Scientist: The target is a septum formation-related domain-containing protein from an Actinomycetes bacterium, possibly just one domain of it. The binder is a nanobody, and numbering runs sequentially along each chain.

Target: MRFRLTAASSVAIALAIGVSGCTTLGTLYEAYGPKPSATPIATPSFAPTGLIVLETGDCLDRAALEDDDRDTDPFVDCAEPHDLEVYVSYDLEGTREYPSVETIVADATAQCASYFTPFVGLDFGISILDFVFYYPTETSWAAGDRGVNCAVFDPYGSVEGTLKGAAY

Starting nanobody: QVQLQESGGGLVQPGGSLRLSCTASESLLSISFMGWYRQISGKERELVARIKIGGGATDYSDSVKGRFTITRDNTKNTVYLQMNSLKRGDTAVYYCNAFLWADGKFRDIWGQGTQVTVSS

Predicted starting complex, target first:
């Protein structure tokens, strides 16, 4: 079991920290030509105990991620059908003060787009694949969370195998 | 929540053209894809054309390739479906769709539908 050892052995999806608040700052962006279209949604990336930690290379099942009861492990082997693949993980720089959601969104959008092309092997503007990202909430930031995770998906549905080098 | 407003349907002769428009509201949500689906009477809804909002990549069903063109206006959150060389088989209710990621979930948002009728 690849990166699931740390999450699978110690946690039943302990996402206790809500996604509330951080996505409500009224960030309305017109459809930009090169702008990534993925909405940054704050999902808990850190909790005091039982935190699910996303890492580059993780493959995730959509149904398990969207299960509010947290009964199902969202991590799957990338050879199995999956809906998301984390292709880059990085930390935001900053002090103790939470940067605005707008600032985080702008940074994550640029970073996720820049890493997309070398990962997929096709320019972001040409590929039919898209990305989403997870980023810290104000609450998780106060607890030390700085992580941004960019995940690629196919809008037609689940894929089997990594999308690294998929070039479509 | 994002709302979609469609326009441009109507009656047209075979070989004619129509342009459909779909405008997303001023919602707080970013949109990953916008597109058009159609429901031919007695059949399931099927993809016609889709555009990725980030970067403008497009995808078409085989039945419309070369005849239909999807485009977008970046400043108005509006997508257009230019429908040329229309055939009787294109008669359907056409639905605008927005596919987006919000609150850790993927969502499909649908318009009310607009009738396109190709008849002599």
């Amino acid at each position: 079991m690849r990166f699931r050892l740390t999450a699978a052995s110690s946690v039943a999806i302990a996402l206790a920290i809500g996604v509330s608040g951080c996505t409500t700052l009224g960030t309305l962006y017109e459809a930009y030509g090169p702008k990534p279209s993925a909405t940054p949604i704050a999902t808990p990336s850190f909790a005091p105990t039982g935190l699910i930690v996303l890492e580059t290379g993780d493959c995730l099942d959509r149904a398990a991620l969207e299960d509010d009861d947290r009964d199902t492990d969202p991590f799957v082997d990338c050879a199995e059908p999956h809906d998301l693949e984390v292709y880059v993980s990085y930390d935001l720089e900053g002090t103790r003060e939470y940067p605005s959601v707008e600032t985080i969104v702008a940074d994550a959008t640029a970073q996720c787009a820049s890493y997309f092309t070398p990962f997929v092997g096709l320019d972001f503007g040409i590929s039919i694949l898209d990305f989403v990202f997870y980023y810290p909430t104000e609450t998780s930031w106060a607890a030390g969370d700085r992580g941004v995770n960019c995940a690629v998906f196919d809008p037609y549905g689940s894929v089997e195998g990594t999308l690294k080098g998929a070039a479509y | 929540q994002v709302q979609l407003q469609e326009s441009g349907g109507g009656l047209v002769q075979p070989g004619g053209s129509l342009r459909l428009s779909c405008t997303a509201s001023e919602s707080l949500l970013s949109i990953s894809f916008m597109g058009w689906y159609r429901q031919i009477s007695g059949k399931e809804r099927e993809l016609v054309a889709r555009i990725k909002i980030g970067g403008g990549a497009t995808d078409y069903s085989d039945s419309v390739k070369g005849r239909f063109t999807i485009t977008r206006d970046n400043t108005k959150n509006t997508v257009y479906l230019q429908m040329n060389s229309l055939k009787r088989g294109d008669t359907a209710v056409y639905y605008c769709n927005a596919f987006l990621w919000a609150d850790g979930k993927f969502r499909d948002i649908w318009g009310q539908g607009t009738q396109v009728t190709v008849s002599s």

Where is the site?

Colleague: It centres on the target's F124–L129 loop and D130–Y134 strand, together with L84, F153, P155, Y156 and the charged R62, E66 and D68. All the structures and binding changes here are predictions, not measurements.

Scientist: In the binder's CDR1, S32 hydrogen-bonds to target D130, and F33 rests against I128, D130, F153 and P155. Give a verdict on S32→E/F33→E: tighter, looser or the same?

Colleague: Far looser, by prediction, with no reliable pose. Two carboxylates near target D130 and a lost ring could both hurt, but their effects can't be separated.

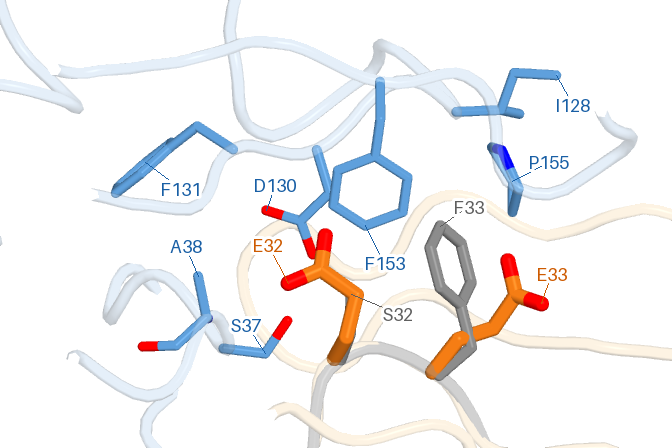
S32→E/F33→E overlaid on the earlier pose near target I128, D130, F153 and P155, with old side chains gray, new ones orange and target residues blue. Here and below, any dashes link polar atoms that lie close in one sampled model; the description keeps to bonds found in a majority of the models.

Scientist: Binder I31, also in CDR1, has no lasting target contact. Is binding preserved with I31→L?

Colleague: No, predicted binding is greatly reduced, and no convincing pose emerges. The contacts don't explain it; perhaps isoleucine helps shape the loop.

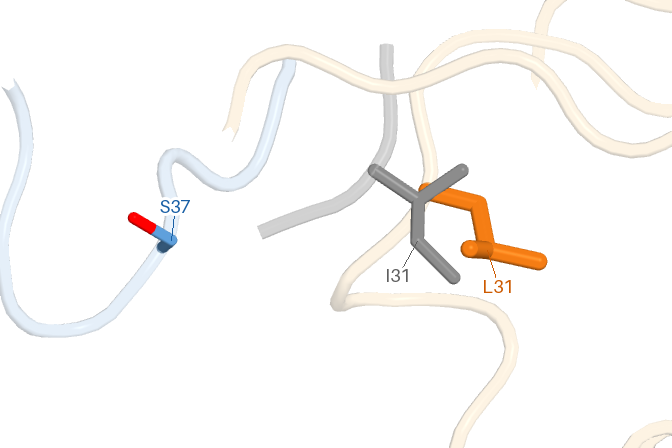
I31→L, shown with target S37.

Scientist: CDR1's E26 also lacks a consistent partner. Does E26→D reduce the binder's hold?

Colleague: No, the predicted hold is about the same. The pose moves, but the shorter acid finds no partner either. The starting design remains the running best.

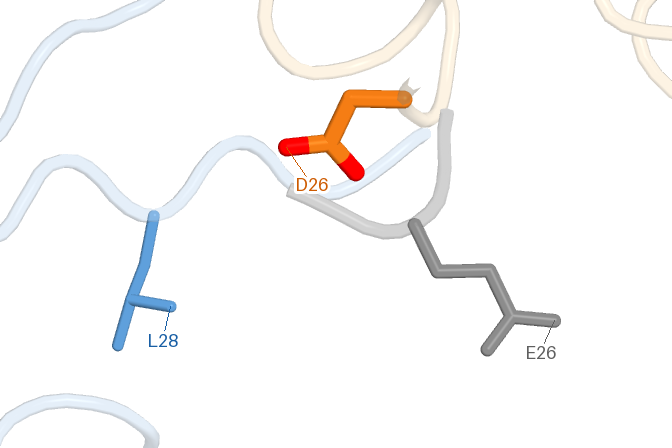
E26→D, shown with target L28.

Scientist: G104 in CDR3 only grazes target T43 and E66. What's G104→M likely to do to binding?

Colleague: It's predicted to enhance it, so this becomes the running best. Methionine lies against target Y134 and Y135, whose rings probably suit its flexible, nonpolar side chain. As the pose adjusts, binder W101 gains packing and a hydrogen bond to the backbone at target F133. Binder A57 leaves target I126, binder K105 leaves target E66, and binder F106 loses its backbone hydrogen bond to target R62.

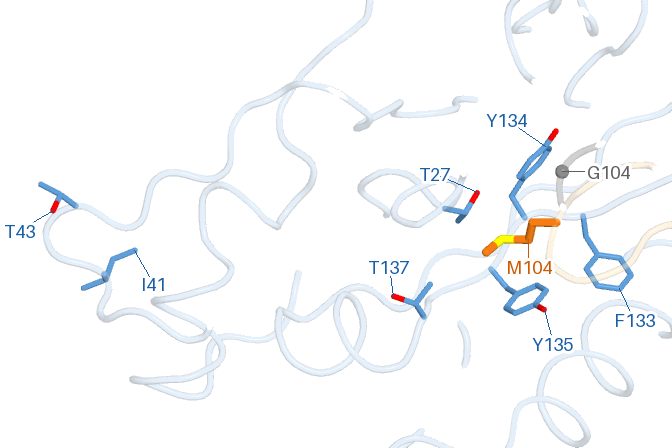
G104→M, with target F133, Y134 and Y135.

Scientist: Binder F33 still meets target I128, D130, F153 and P155, while G56 in CDR2 brushes target G125. Is F33→E/G56→T harmful or helpful?

Colleague: Very harmful in the prediction, leaving no dependable pose. Both variants with glutamate at 33 fare this way, suggesting that an acid is unwelcome between the target's hydrophobic residues and D130, though neither isolates it.

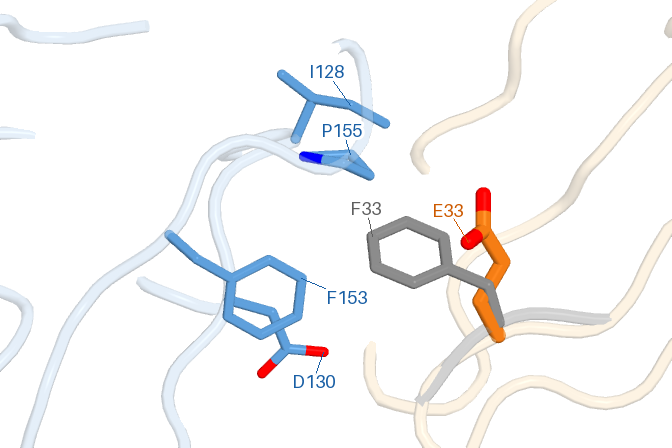
F33→E overlaid on the earlier pose, with target I128, D130, F153 and P155.

Scientist: Starting from those same residues and contacts, would you keep F33→Y/G56→T or drop it?

Colleague: Keep it; predicted binding improves, making it the running best. Binder Y33 stays against target I128 and P155 and hydrogen-bonds to the I128 backbone. Binder T56 bonds to the backbone of target G125 through both its backbone and its side chain. Retaining a ring while adding hydroxyls plausibly suits this loop's available backbone groups, but neither substitution can take the credit alone.

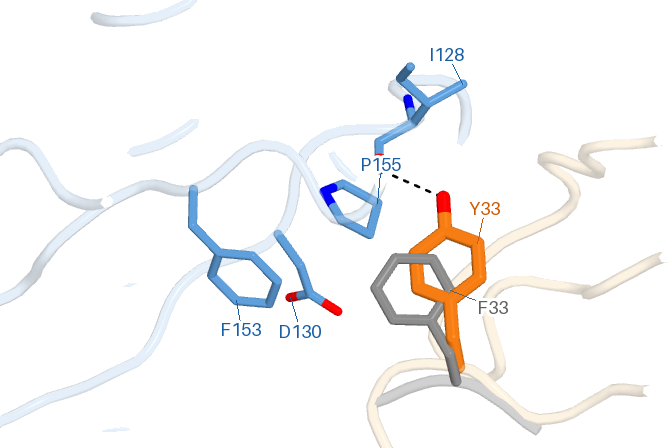
F33→Y, with target I128, D130, F153 and P155.

Scientist: A57 in CDR2 now sits against target I128. Is A57→L tighter, looser or the same?

Colleague: Looser, as modelled, so alanine stays. Leucine still reaches I128, but the binder repositions. Its K105 gains a salt bridge to target D68, while its R50 leaves target P155 and its T56 side chain loses the bond to target G125. The extra bulk may push neighbouring residues out of place.

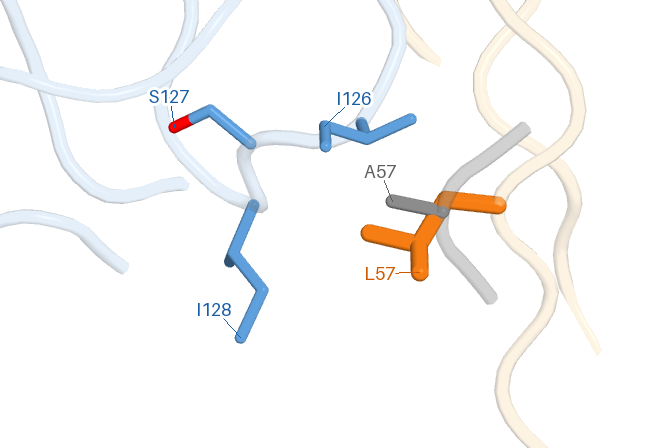
A57→L, with target I126, S127 and I128.

Scientist: CDR2's K52 hydrogen-bonds to the backbone of target F124, S127 and L129 and leans on F124 and D130. CDR3's D103 skims target Y135. Is binding preserved with K52→R/D103→N?

Colleague: No, computed binding is greatly reduced. In an altered pose, binder R52 forms a salt bridge with target D130 but loses the L129 bond, and binder N103 bonds to the backbone of target I41. Binder K105 regains target E66, while binder W101 stops packing against target F133. The new polar contacts apparently don't repay the disruption, which could come from either substitution.

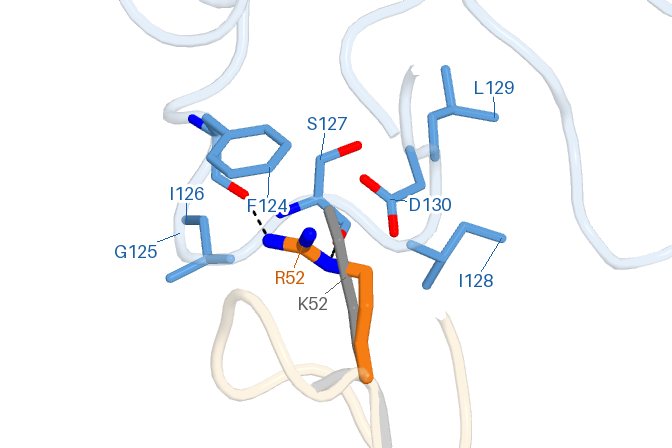
K52→R, with the old binder overlaid on the new pose, near target F124, S127, L129 and D130.

Scientist: W101 in CDR3 lies along target V132, F133 and Y134 and bonds to the F133 backbone. Does W101→L reduce the hold?

Colleague: Yes, the predicted hold falls sharply. Leucine merely brushes target I41, the pose changes, and binder M104 loses target Y135, although binder K105 picks up target E66. The strand probably needs tryptophan's broad ring and its NH donor, and leucine offers neither.

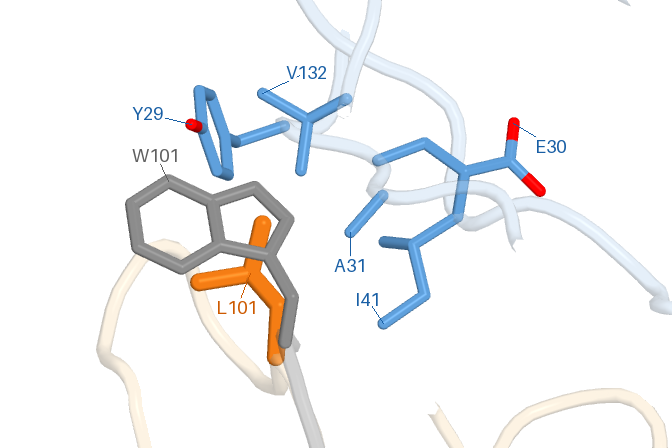
W101→L, with the old binder overlaid on the new pose, near target I41 and V132.

Scientist: Back to binder K52, with its bonds to the target loop's backbone. What's K52→R likely to do alone?

Colleague: It's expected to diminish binding, though less than when paired with D103→N. Arginine keeps the bonds to target F124, S127 and L129 and adds a salt bridge to D130, so the contacts alone don't explain the loss. The pose does move, hinting that lysine's compact ammonium group fits this loop better than a wide guanidinium. Lysine stays.

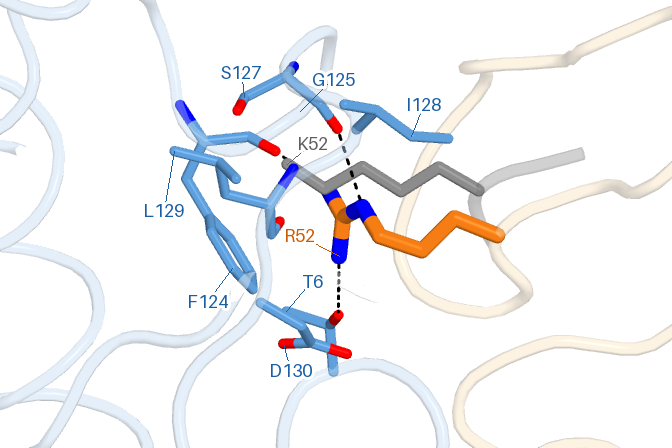
K52→R, with target F124, S127, L129 and D130.

Scientist: Binder T56 bonds to target G125, and binder D103 hardly meets target Y135. Is T56→S/D103→E harmful or helpful?

Colleague: Neither; it's predicted to be roughly neutral, and the running best stands. Serine retains the G125 bonds, presumably because it too has a hydroxyl. Glutamate finds no regular partner, and binder K105 gains a salt bridge to target D68.

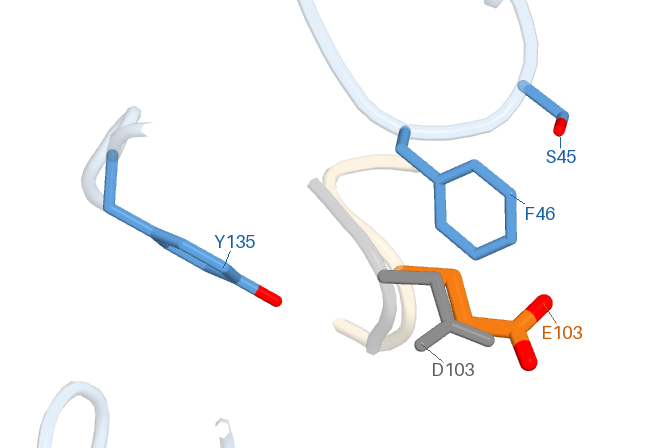
D103→E, with target S45, F46 and Y135.

Scientist: S30 in CDR1 makes no persistent contact. Would you keep S30→R or drop it?

Colleague: Keep it; modelled binding improves, and it becomes the running best. Arginine forms a salt bridge with target D130, hydrogen-bonds to the F131 backbone and lies against F131 and F133. The pose adjusts, and binder K105 pairs with target D68. A long, positive side chain seems to reach an acidic and aromatic patch that serine cannot.

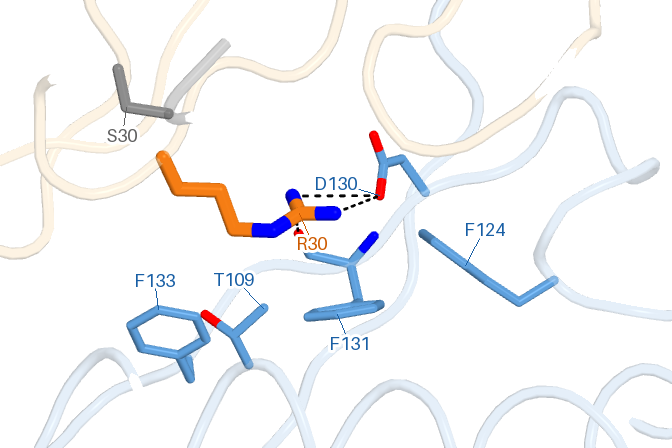
S30→R, with target D130, F131 and F133.

Scientist: F106 in CDR3 nestles among target R62, L84, V132 and F153, and its backbone bonds to E66. What's the verdict on F106→N?

Colleague: Far looser in the prediction, without a trustworthy pose. Small, polar asparagine probably can't replace a phenyl ring in that largely hydrophobic patch.

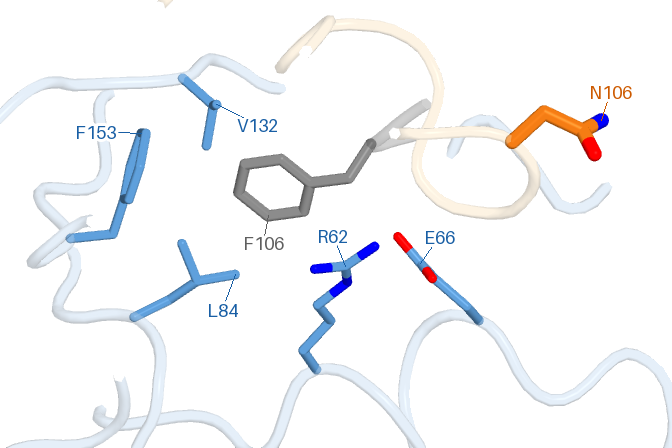
F106→N overlaid on the earlier pose, with target R62, L84, V132 and F153.

Scientist: Binder A57 still rests on target I128. Is binding preserved with A57→G?

Colleague: No, it's predicted to drop steeply. Glycine makes only glancing contact with target G125, I126 and I128. Removing the methyl group likely costs packing and may loosen CDR2. Since leucine also does worse, this position seems to want a small side chain.

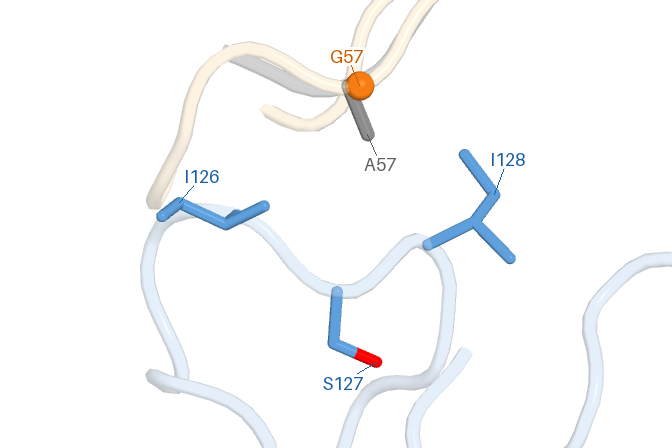
A57→G, with target I126, S127 and I128.

Scientist: F99 in CDR3 contacts target F153. Does F99→L weaken the hold?

Colleague: No, the computed hold is essentially unaffected. Leucine also meets F153, and binder K105 gains contact with target E66. Nonpolar bulk appears sufficient here, but with no clear gain, the running best retains phenylalanine.

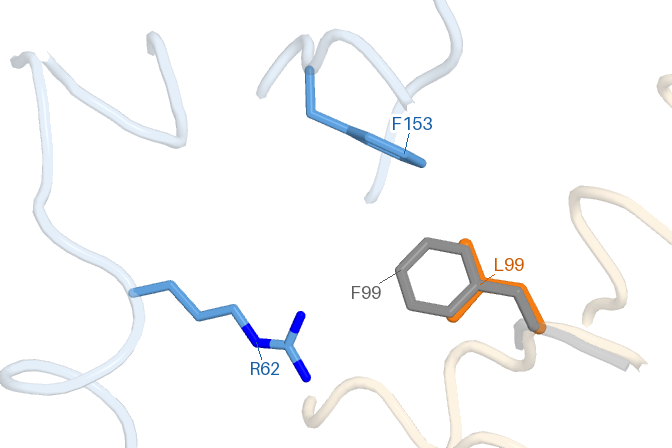
F99→L, with target R62 and F153.

Scientist: Binder T56 hydrogen-bonds to the backbone of target G125. What's T56→S likely to do by itself?

Colleague: Little or nothing, by prediction. Serine makes the same bonds, suggesting that threonine's methyl group contributes little. Threonine is carried forward.

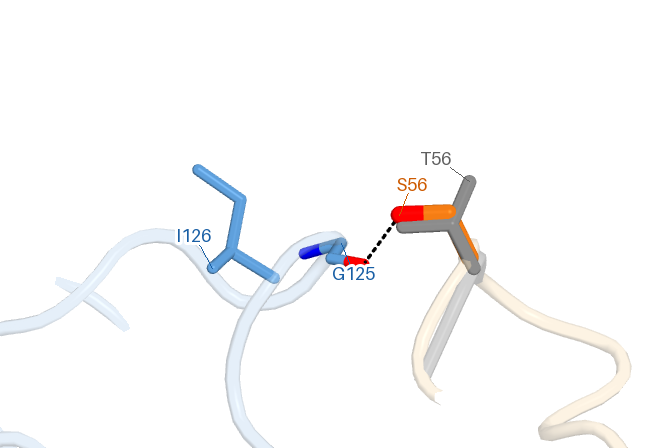
T56→S, with target G125 and I126.

Scientist: Binder Y33 bonds to the backbone of target I128 and rests on P155, while binder D103 grazes target Y135. Is Y33→V/D103→S harmful or helpful?

Colleague: Very harmful, as modelled. Valine touches target P155 and Y156 but lacks the I128 bond, and serine has no stable partner. The binder settles differently: its R30 stops packing against target F131 and F133, and its D59 loses a hydrogen bond to target Y156. New contacts from binder F99, K105 and F106 to target P155, E66 and R62, respectively, don't compensate. Losing tyrosine is a plausible cause, though the pair doesn't isolate it.

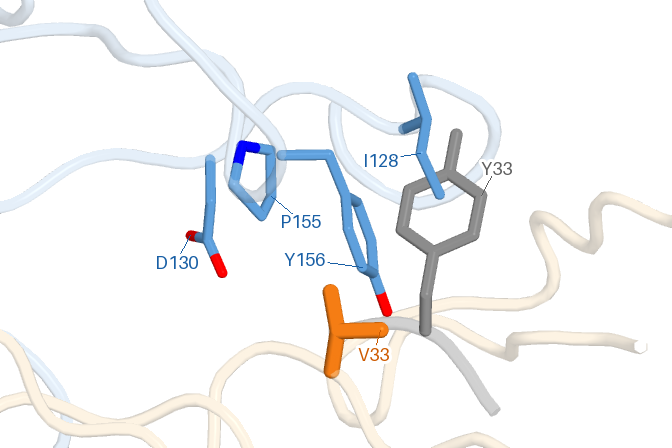
Y33→V, with target I128, D130, P155 and Y156.

Scientist: Which design comes out best overall?

Colleague: The one carrying S30→R/F33→Y/G56→T/G104→M. It's predicted to bind far better than the start, with a confidently modelled interface.

Final nanobody: QVQLQESGGGLVQPGGSLRLSCTASESLLRISYMGWYRQISGKERELVARIKIGGTATDYSDSVKGRFTITRDNTKNTVYLQMNSLKRGDTAVYYCNAFLWADMKFRDIWGQGTQVTVSS

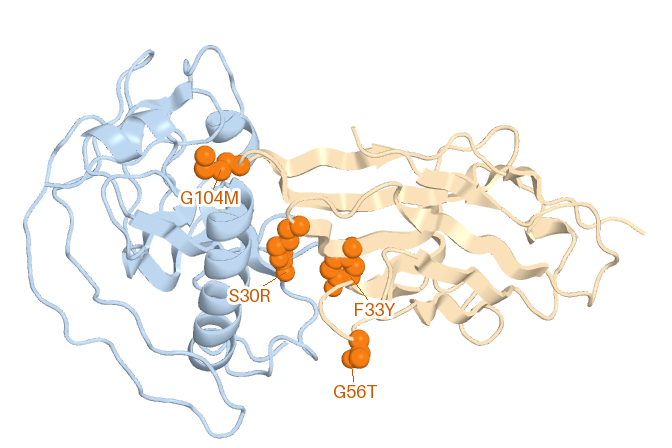
The whole final complex, with the target pale blue, the binder pale orange and side chains that differ from the start as orange spheres.

Scientist: So what does this target want from a binder?

Colleague: The predictions favor large, nonpolar side chains in CDR3: W101 along target V132–Y134, M104 against target Y134 and Y135, and F106 among target L84, V132 and F153. Along the target's F124–F131 stretch, they favor hydrogen bonds to the backbone, supplied by the binder's R30, Y33, K52 and a threonine or serine at 56. Binder R30 and K105 also complement target D130 and D68, and alanine at binder position 57 fits against target I128.

There is some freedom in the binder, since leucine serves at 99 and aspartate at 26. The predictions argue against leucine at 101, asparagine at 106, glycine or leucine at 57 and, from paired substitutions only, glutamate or valine at 33. Even conservative swaps need care: K52→R and I31→L both reduce predicted binding, although one adds a salt bridge and the other changes a residue with no lasting target contact.